# Shaping a minibinder against a putative pre-16S rRNA nuclease

The binder covers a patch of β-strands and the helices flanking them, where hydrophobic side chains and exposed backbone lie among charged residues. This surface belongs to a putative pre-16S rRNA nuclease from Alphaproteobacteria, and the sequence may represent one domain of the protein.

Target: MRALIGLDLGEKTIGVAVSDSLLSVATPMETVKRRKFTLDAARLGEIIAERRVAGVVLGLPLNMDGSEGPRCQSTRAFARNFERLHPDLPITFWDERLSTVAAERALLEADTTRKRRAEVIDHVAAGYILQGVLDRLRVLRS

Starting binder: RLRVPPEGFRRQQRAIRNGLPAPDRSGASEEEIERRIAEAMRDPSVLLSPRDYTDAFLYYLLNELQ

The predicted pose of the binder on its target:
């Protein structure tokens, strides 16, 4: 059984979570500091190989009215570039409005301080994004 | 279990690169969602909503991992 990887794409960071091999539980794993796409993708490729990842979930930061803003366009651009490097690795998006991701991110930002806070928030948020998809999968299995 | 054929899934994957419609806001049953996915696999002119695409992605992975 292979795993899923969840990504929270920020301006300066990528939050990373991975699932267990039973596709049941998302675990926040790491925050990648963004440099340029090729370096960022290389680190994600190492995680994908190490954890035997079979699919990618990207958080899609829609505006509250459902429209796309610049962050959604950046997310779609990332997905296109990543697919070129990993053409056999399927990618989906998860609407961040449909889960506790936005609410939890806001609470964490309110309660924490400094740079350490930013890194923790990012990979925790990736965990919520990925868990949302895993919870959906549980429904489809039952 | 719904089987999502690779060719139909790849067609939808290419469409998602360019943006998909706003998420479906109706509370559709699992059976209705499966019917919409099956229709999209049969008819190349039918594009999945983002939510239905994620379900198709999950069905595709379940089929490929078995």
């Amino acid at each position: 059984m292979r795993a899923l990887i969840g990504l929270d794409l920020g301006e300066k960071t990528i939050g990373v979570a991975v699932s267990d091999s039973l596709l049941s539980v998302a675990t926040p794993m790491e925050t990648v500091k963004r440099r340029k796409f090729t370096l960022d993708a290389a680190r994600l490729g190492e995680i994908i190989a190490e954890r035997r990842v079979a699919g990618v979930v990207l958080g899609l930061p829609l505006n509250m009215d459902g429209s796309e803003g610049p962050r959604c366009q950046s997310t779609r651009a990332f997905a296109r570039n990543f697919e070129r490097l990993h053409p056999d690795l399927p990618i989906t998006f998860w609407d961040e409005r449909l889960s506790t991701v936005a609410a939890e991110r806001a609470l964490l930002e309110a309660d924490t301080t400094r740079k350490r806070r930013a890194e923790v928030i990012d990979h925790v948020a990736a965990g919520y994004i990925l868990q949302g998809v895993l919870d959906r999968l549980r429904v489809l299995r039952s | 279990r719904l089987r999502v054929p690779p060719e139909g899934f790849r067609r939808q994957q290419r469409a998602i690169r360019n943006g998909l419609p706003a998420p479906d806001r109706s509370g559709a049953s699992e059976e209705e969602i499966e019917r919409r996915i099956a229709e999209a696999m049969r008819d190349p002119s039918v594009l999945l909503s983002p939510r239905d695409y994620t379900d198709a992605f999950l069905y595709y992975l379940l089929n490929e991992l078995q």

All structures here are computed, and every effect on binding is a judgment drawn from a model's assessment of the interface, not a measurement. Substitutions are made in the 66-residue binder. Each variant is built on and compared with the current lead, initially the starting design.

## 1. F9S and D55F

Changing F to S at position 9 and D to F at position 55 gives a large predicted loss. In the current lead, F9 of the first helix rests on target P90, while D55 of the third forms a salt bridge with target R136 and touches L140. Serine offers little hydrophobic surface and phenylalanine no charge, so either could be responsible. The model cannot place this variant reliably.

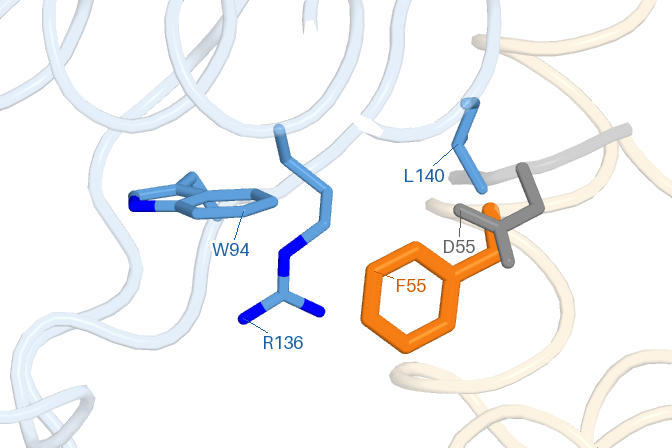
D55F beside target W94, R136 and L140, with the old side chain gray, the new one orange and target residues blue. Each close-up shows one of several predicted models, with close polar atoms joined by dashes; the text counts only contacts that most of the models share.

## 2. L62G

With L to G at position 62, predicted binding is weaker. The third-helix leucine lies against target L137 and R141, whereas glycine only grazes R141. Binder Q13 also loses its hydrogen bond to target E83. Lost packing is a likely cause, and glycine may loosen the helix too.

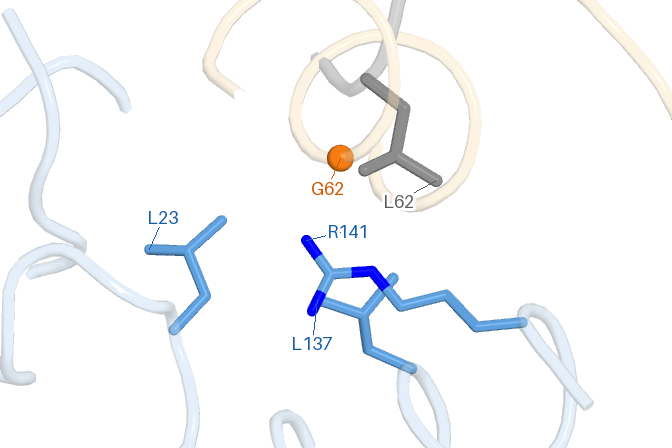
L62G with target L23, L137 and R141.

## 3. D55N

The substitution D to N at position 55 makes the design less likely to bind, by the model. Asparagine hydrogen-bonds to target R136, but the salt bridge and the L140 contact disappear. Binder Q13 also releases target E83, and binder L58 leaves target V133. Since the two side chains are similar in size, the negative charge probably matters.

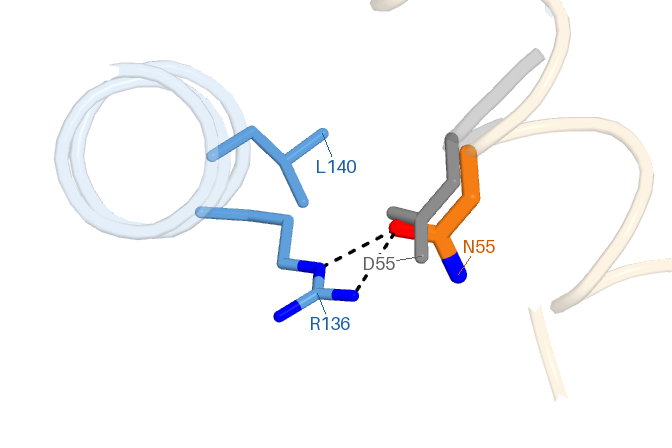
D55N with target R136 and L140.

## 4. Y59D

Y to D at position 59 brings a predicted loss. The tyrosine, on the third helix, covers target L140, while aspartate makes no lasting contact. A short, charged side chain seems a poor partner for this leucine.

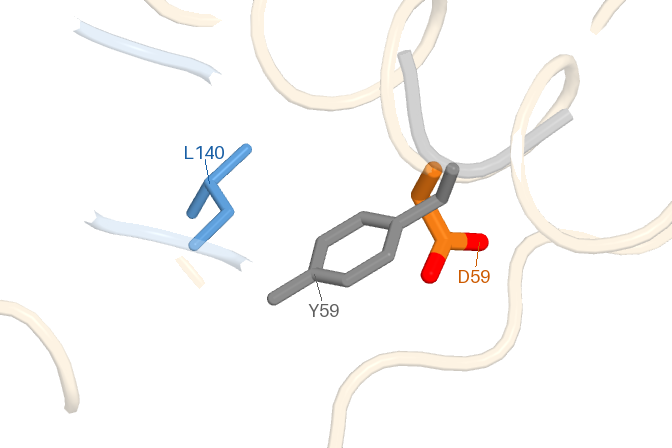
Y59D with target L140.

## 5. I16A and P50I

Pairing I to A at position 16 with P to I at position 50 yields a predicted gain. In the first helix, A16 keeps the backbone hydrogen bond to target R76 but gives up isoleucine's contact with target F93. In the third, I50 reaches target L60 and F93, where proline had no stable contact. Binder Q13 adds a hydrogen bond to the backbone of target I91.

Coverage of F93 thus passes between helices, plausibly with a better hydrophobic fit, though neither substitution can be credited alone. This variant becomes the current lead.

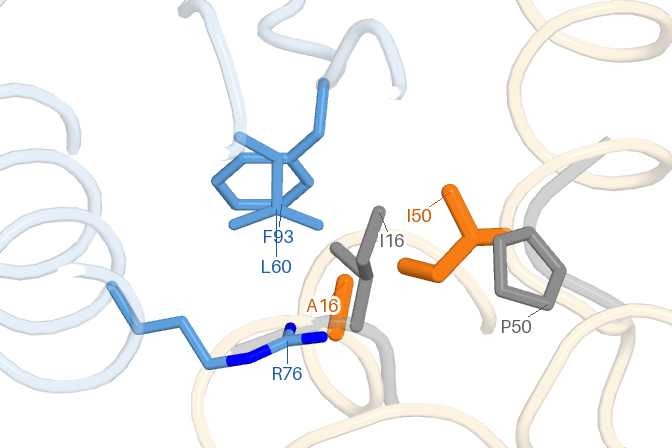
I16A and P50I with target L60, R76 and F93.

## 6. T54Y and F57Y

When T to Y at position 54 accompanies F to Y at position 57, predicted binding is much weaker. Both sit on the third helix. T54 hydrogen-bonds to target T92 and the backbone of F93 and touches W94, while F57 nestles against target G55, P90, I91 and T92. Tyrosine could crowd the first site or bury a hydroxyl in the second, but no dependable pose emerges to distinguish these explanations.

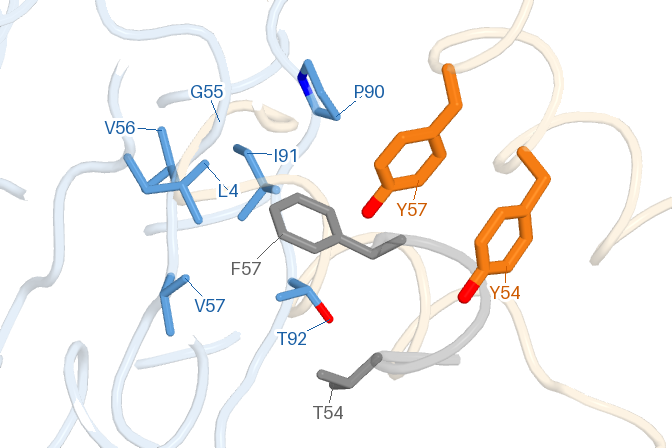
T54Y and F57Y, laid onto the earlier design's pose, with target L4, G55, V56, V57, P90, I91 and T92.

## 7. L58A

L to A at position 58 leaves predicted binding essentially unchanged. This third-helix leucine touches target V133, R136, L137 and L140, and alanine retains only L137. Binder L62 now reaches target L140, which may compensate. A well-connected side chain is not necessarily indispensable. The current lead keeps its leucine.

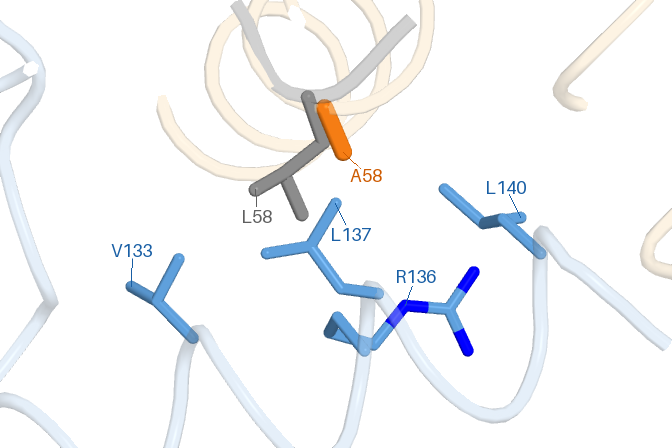
L58A with target V133, R136, L137 and L140.

## 8. L61T

A large predicted loss follows L to T at position 61. Leucine reaches from the third helix to target L4, which threonine scarcely brushes. Binder F57 picks up contact with L4, while binder Y60 loses target P90. Threonine is probably too short and polar for this site, and its β-branching is less suited to a helix.

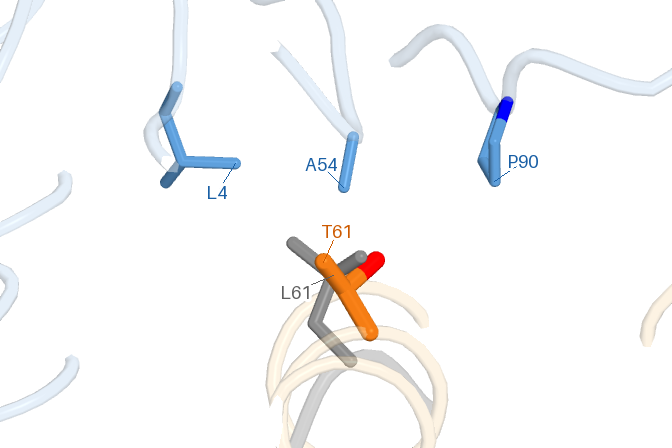
L61T with target L4, A54 and P90.

## 9. L58Y

With L to Y at position 58, the design is far less likely to bind, by the model. Tyrosine keeps target L137 and L140 and reaches R141, but leaves V133 and R136. Alanine gives up those last contacts without penalty, so the likelier problem is a ring too bulky for the space.

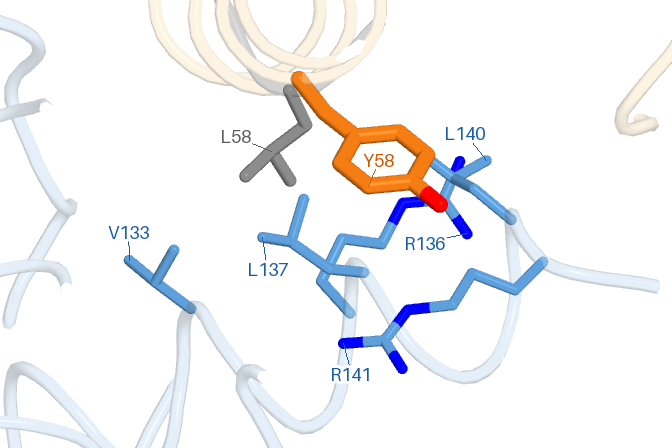
L58Y with target V133, R136, L137, L140 and R141.

## 10. R17L

Predicted binding is stronger with R to L at position 17. The first-helix arginine leans on target R80 and forms a salt bridge with E83. Leucine preserves the packing and backbone hydrogen bond to R80 while settling against A79, E83 and F93. The site appears to suit a hydrophobic side chain, which also removes a positive charge beside R80.

Binder R14 takes over the salt bridge to target E83, although binder Q13 loses its hydrogen bond there. Binder L20 gains a backbone hydrogen bond to target R76, and binder P23 meets target D95. The variant becomes the current lead.

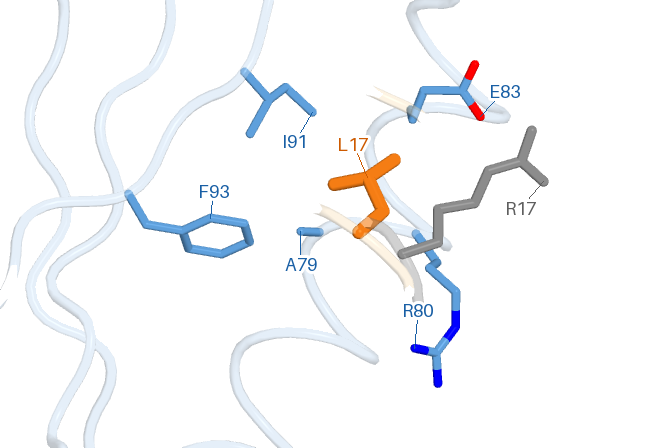
R17L with target A79, R80, E83, I91 and F93.

## 11. E7A

E to A at position 7 is predicted to be about neutral. Neither side chain engages the target from this first-helix position. Binder R10 gains a hydrogen bond to the backbone of target P87, and binder P23 leaves target D95, with no evident net effect. The substitution is not retained.

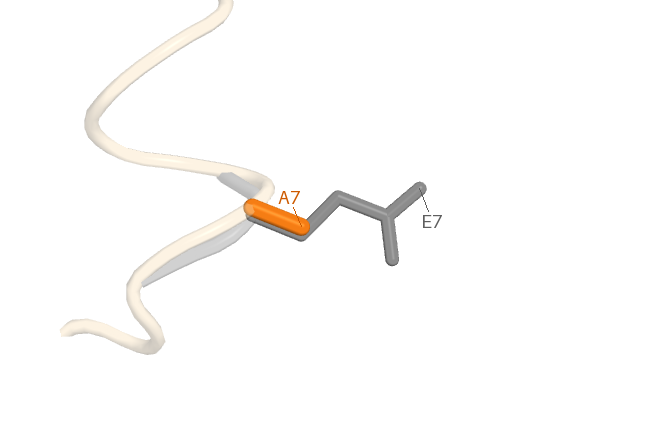
E7A, with no target residue near enough to draw.

## 12. R51S

Predicted binding holds steady with R to S at position 51. The third-helix arginine only skims target D95 and L98, and serine has no persistent contact. The salt bridge from binder R14 to target E83 and the backbone bond from binder L20 to target R76 also vanish, suggesting that neither is essential. The current lead stands.

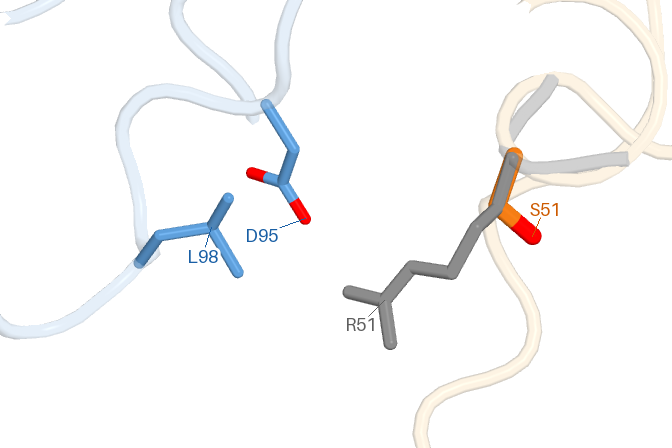
R51S with target D95 and L98.

## 13. R10W and F57N

Combining R to W at position 10 with F to N at position 57 produces a large predicted loss. R10, in the first helix, hardly reaches target P87, whereas F57 fills the site formed by target G55, P90, I91 and T92. A small polar amide would fill that site poorly, but the bulky tryptophan could also interfere. The variant's placement is too uncertain to assign contacts.

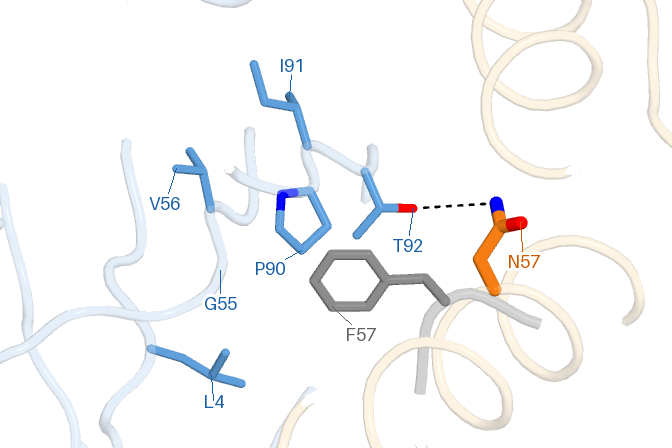
F57N with target L4, G55, V56, P90, I91 and T92.

## 14. P6K

P to K at position 6 makes little predicted difference. Both residues, early in the first helix, lack sustained target contact. Binder R10 gains a hydrogen bond to the backbone of target P87, while binder L20 and P23 release target R76 and D95. The current lead keeps proline.

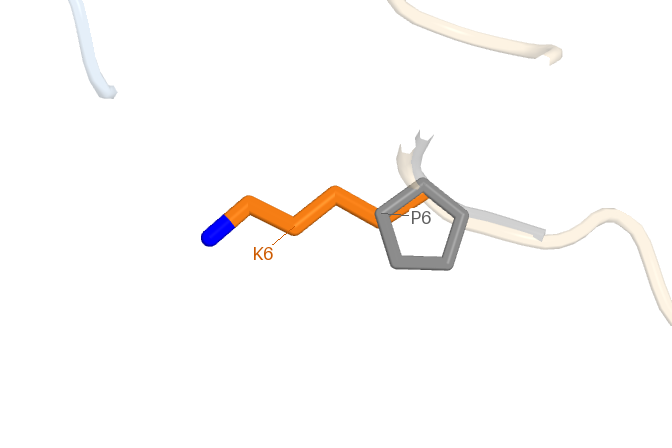
P6K, with no target residue close enough to show.

## 15. R10K

With R to K at position 10, the design is about as likely to bind, by the model. Lysine preserves the charge but drops arginine's marginal contact with target P87, and binder P23 leaves target D95. These peripheral contacts appear to contribute little. The substitution is not carried forward.

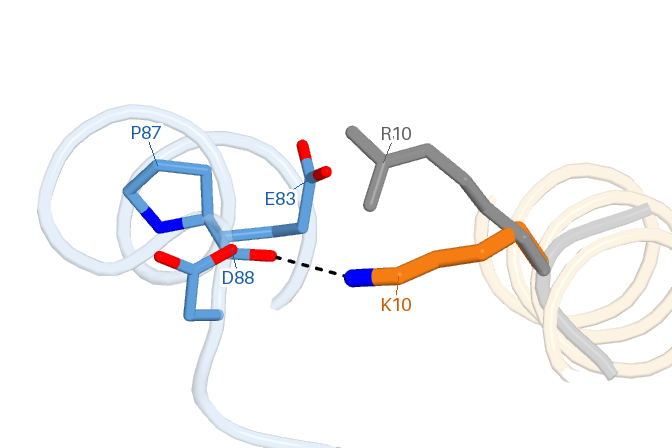
R10K with target E83, P87 and D88.

## 16. P21S

P to S at position 21 gives a predicted gain. Neither residue holds a contact with the target from this loop after the first helix. Binder L20 and P23 lose target R76 and D95, and binder D24 approaches the like-charged D95. The contacts do not explain the gain, though serine may let the loop relax. This variant becomes the current lead.

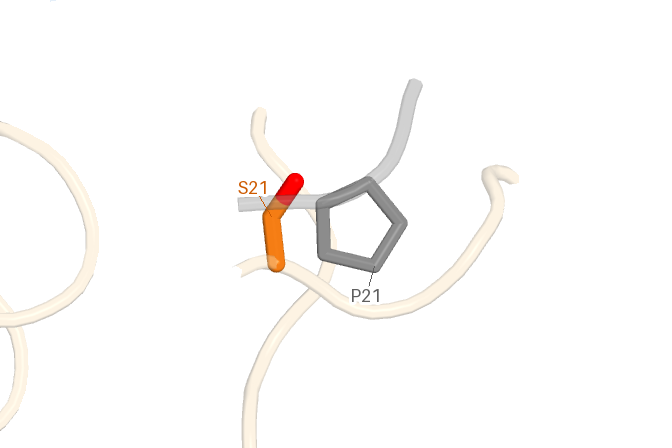
P21S, with no target residue within drawing range.

## The resulting design

The best design overall carries I16A, R17L, P21S and P50I. Its predicted binding is much stronger than that of the starting design, and its interface is modelled with confidence.

Final binder: RLRVPPEGFRRQQRAALNGLSAPDRSGASEEEIERRIAEAMRDPSVLLSIRDYTDAFLYYLLNELQ

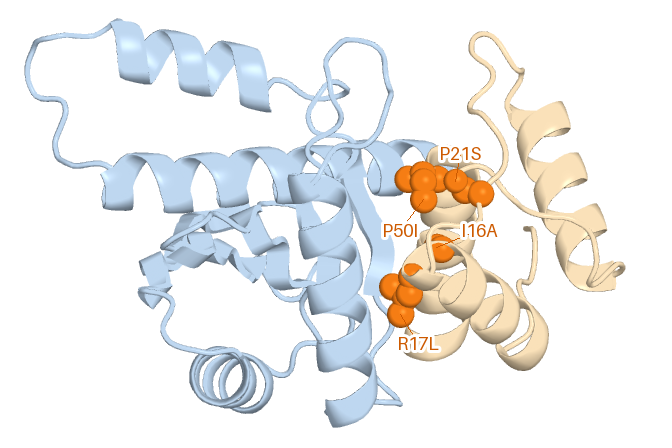
The final complex, with the target pale blue, the binder pale orange and side chains that differ from the start as orange spheres.

## What this target wants from a binder

The predictions favor a largely hydrophobic third helix: leucine at binder position 61 against target L4, leucine at 62 against target L137 and R141, and tyrosine at 59 over target L140. Position 55 favors a negative charge facing target R136, while position 58 accepts leucine or alanine. Binder T54 and F57 sit along the target strand around T92 and appear worth keeping, although they are only tested in paired substitutions.

Around target F93, the model favors leucine at binder position 17 and the combination of alanine at 16 with isoleucine at 50. Serine is preferred to proline at 21, for unclear reasons. Positions 6, 7, 10 and 51 tolerate the single substitutions tried.

The predictions argue against a bulky ring at binder position 58, a neutral replacement at 55, and short or polar side chains at 59, 61 and 62.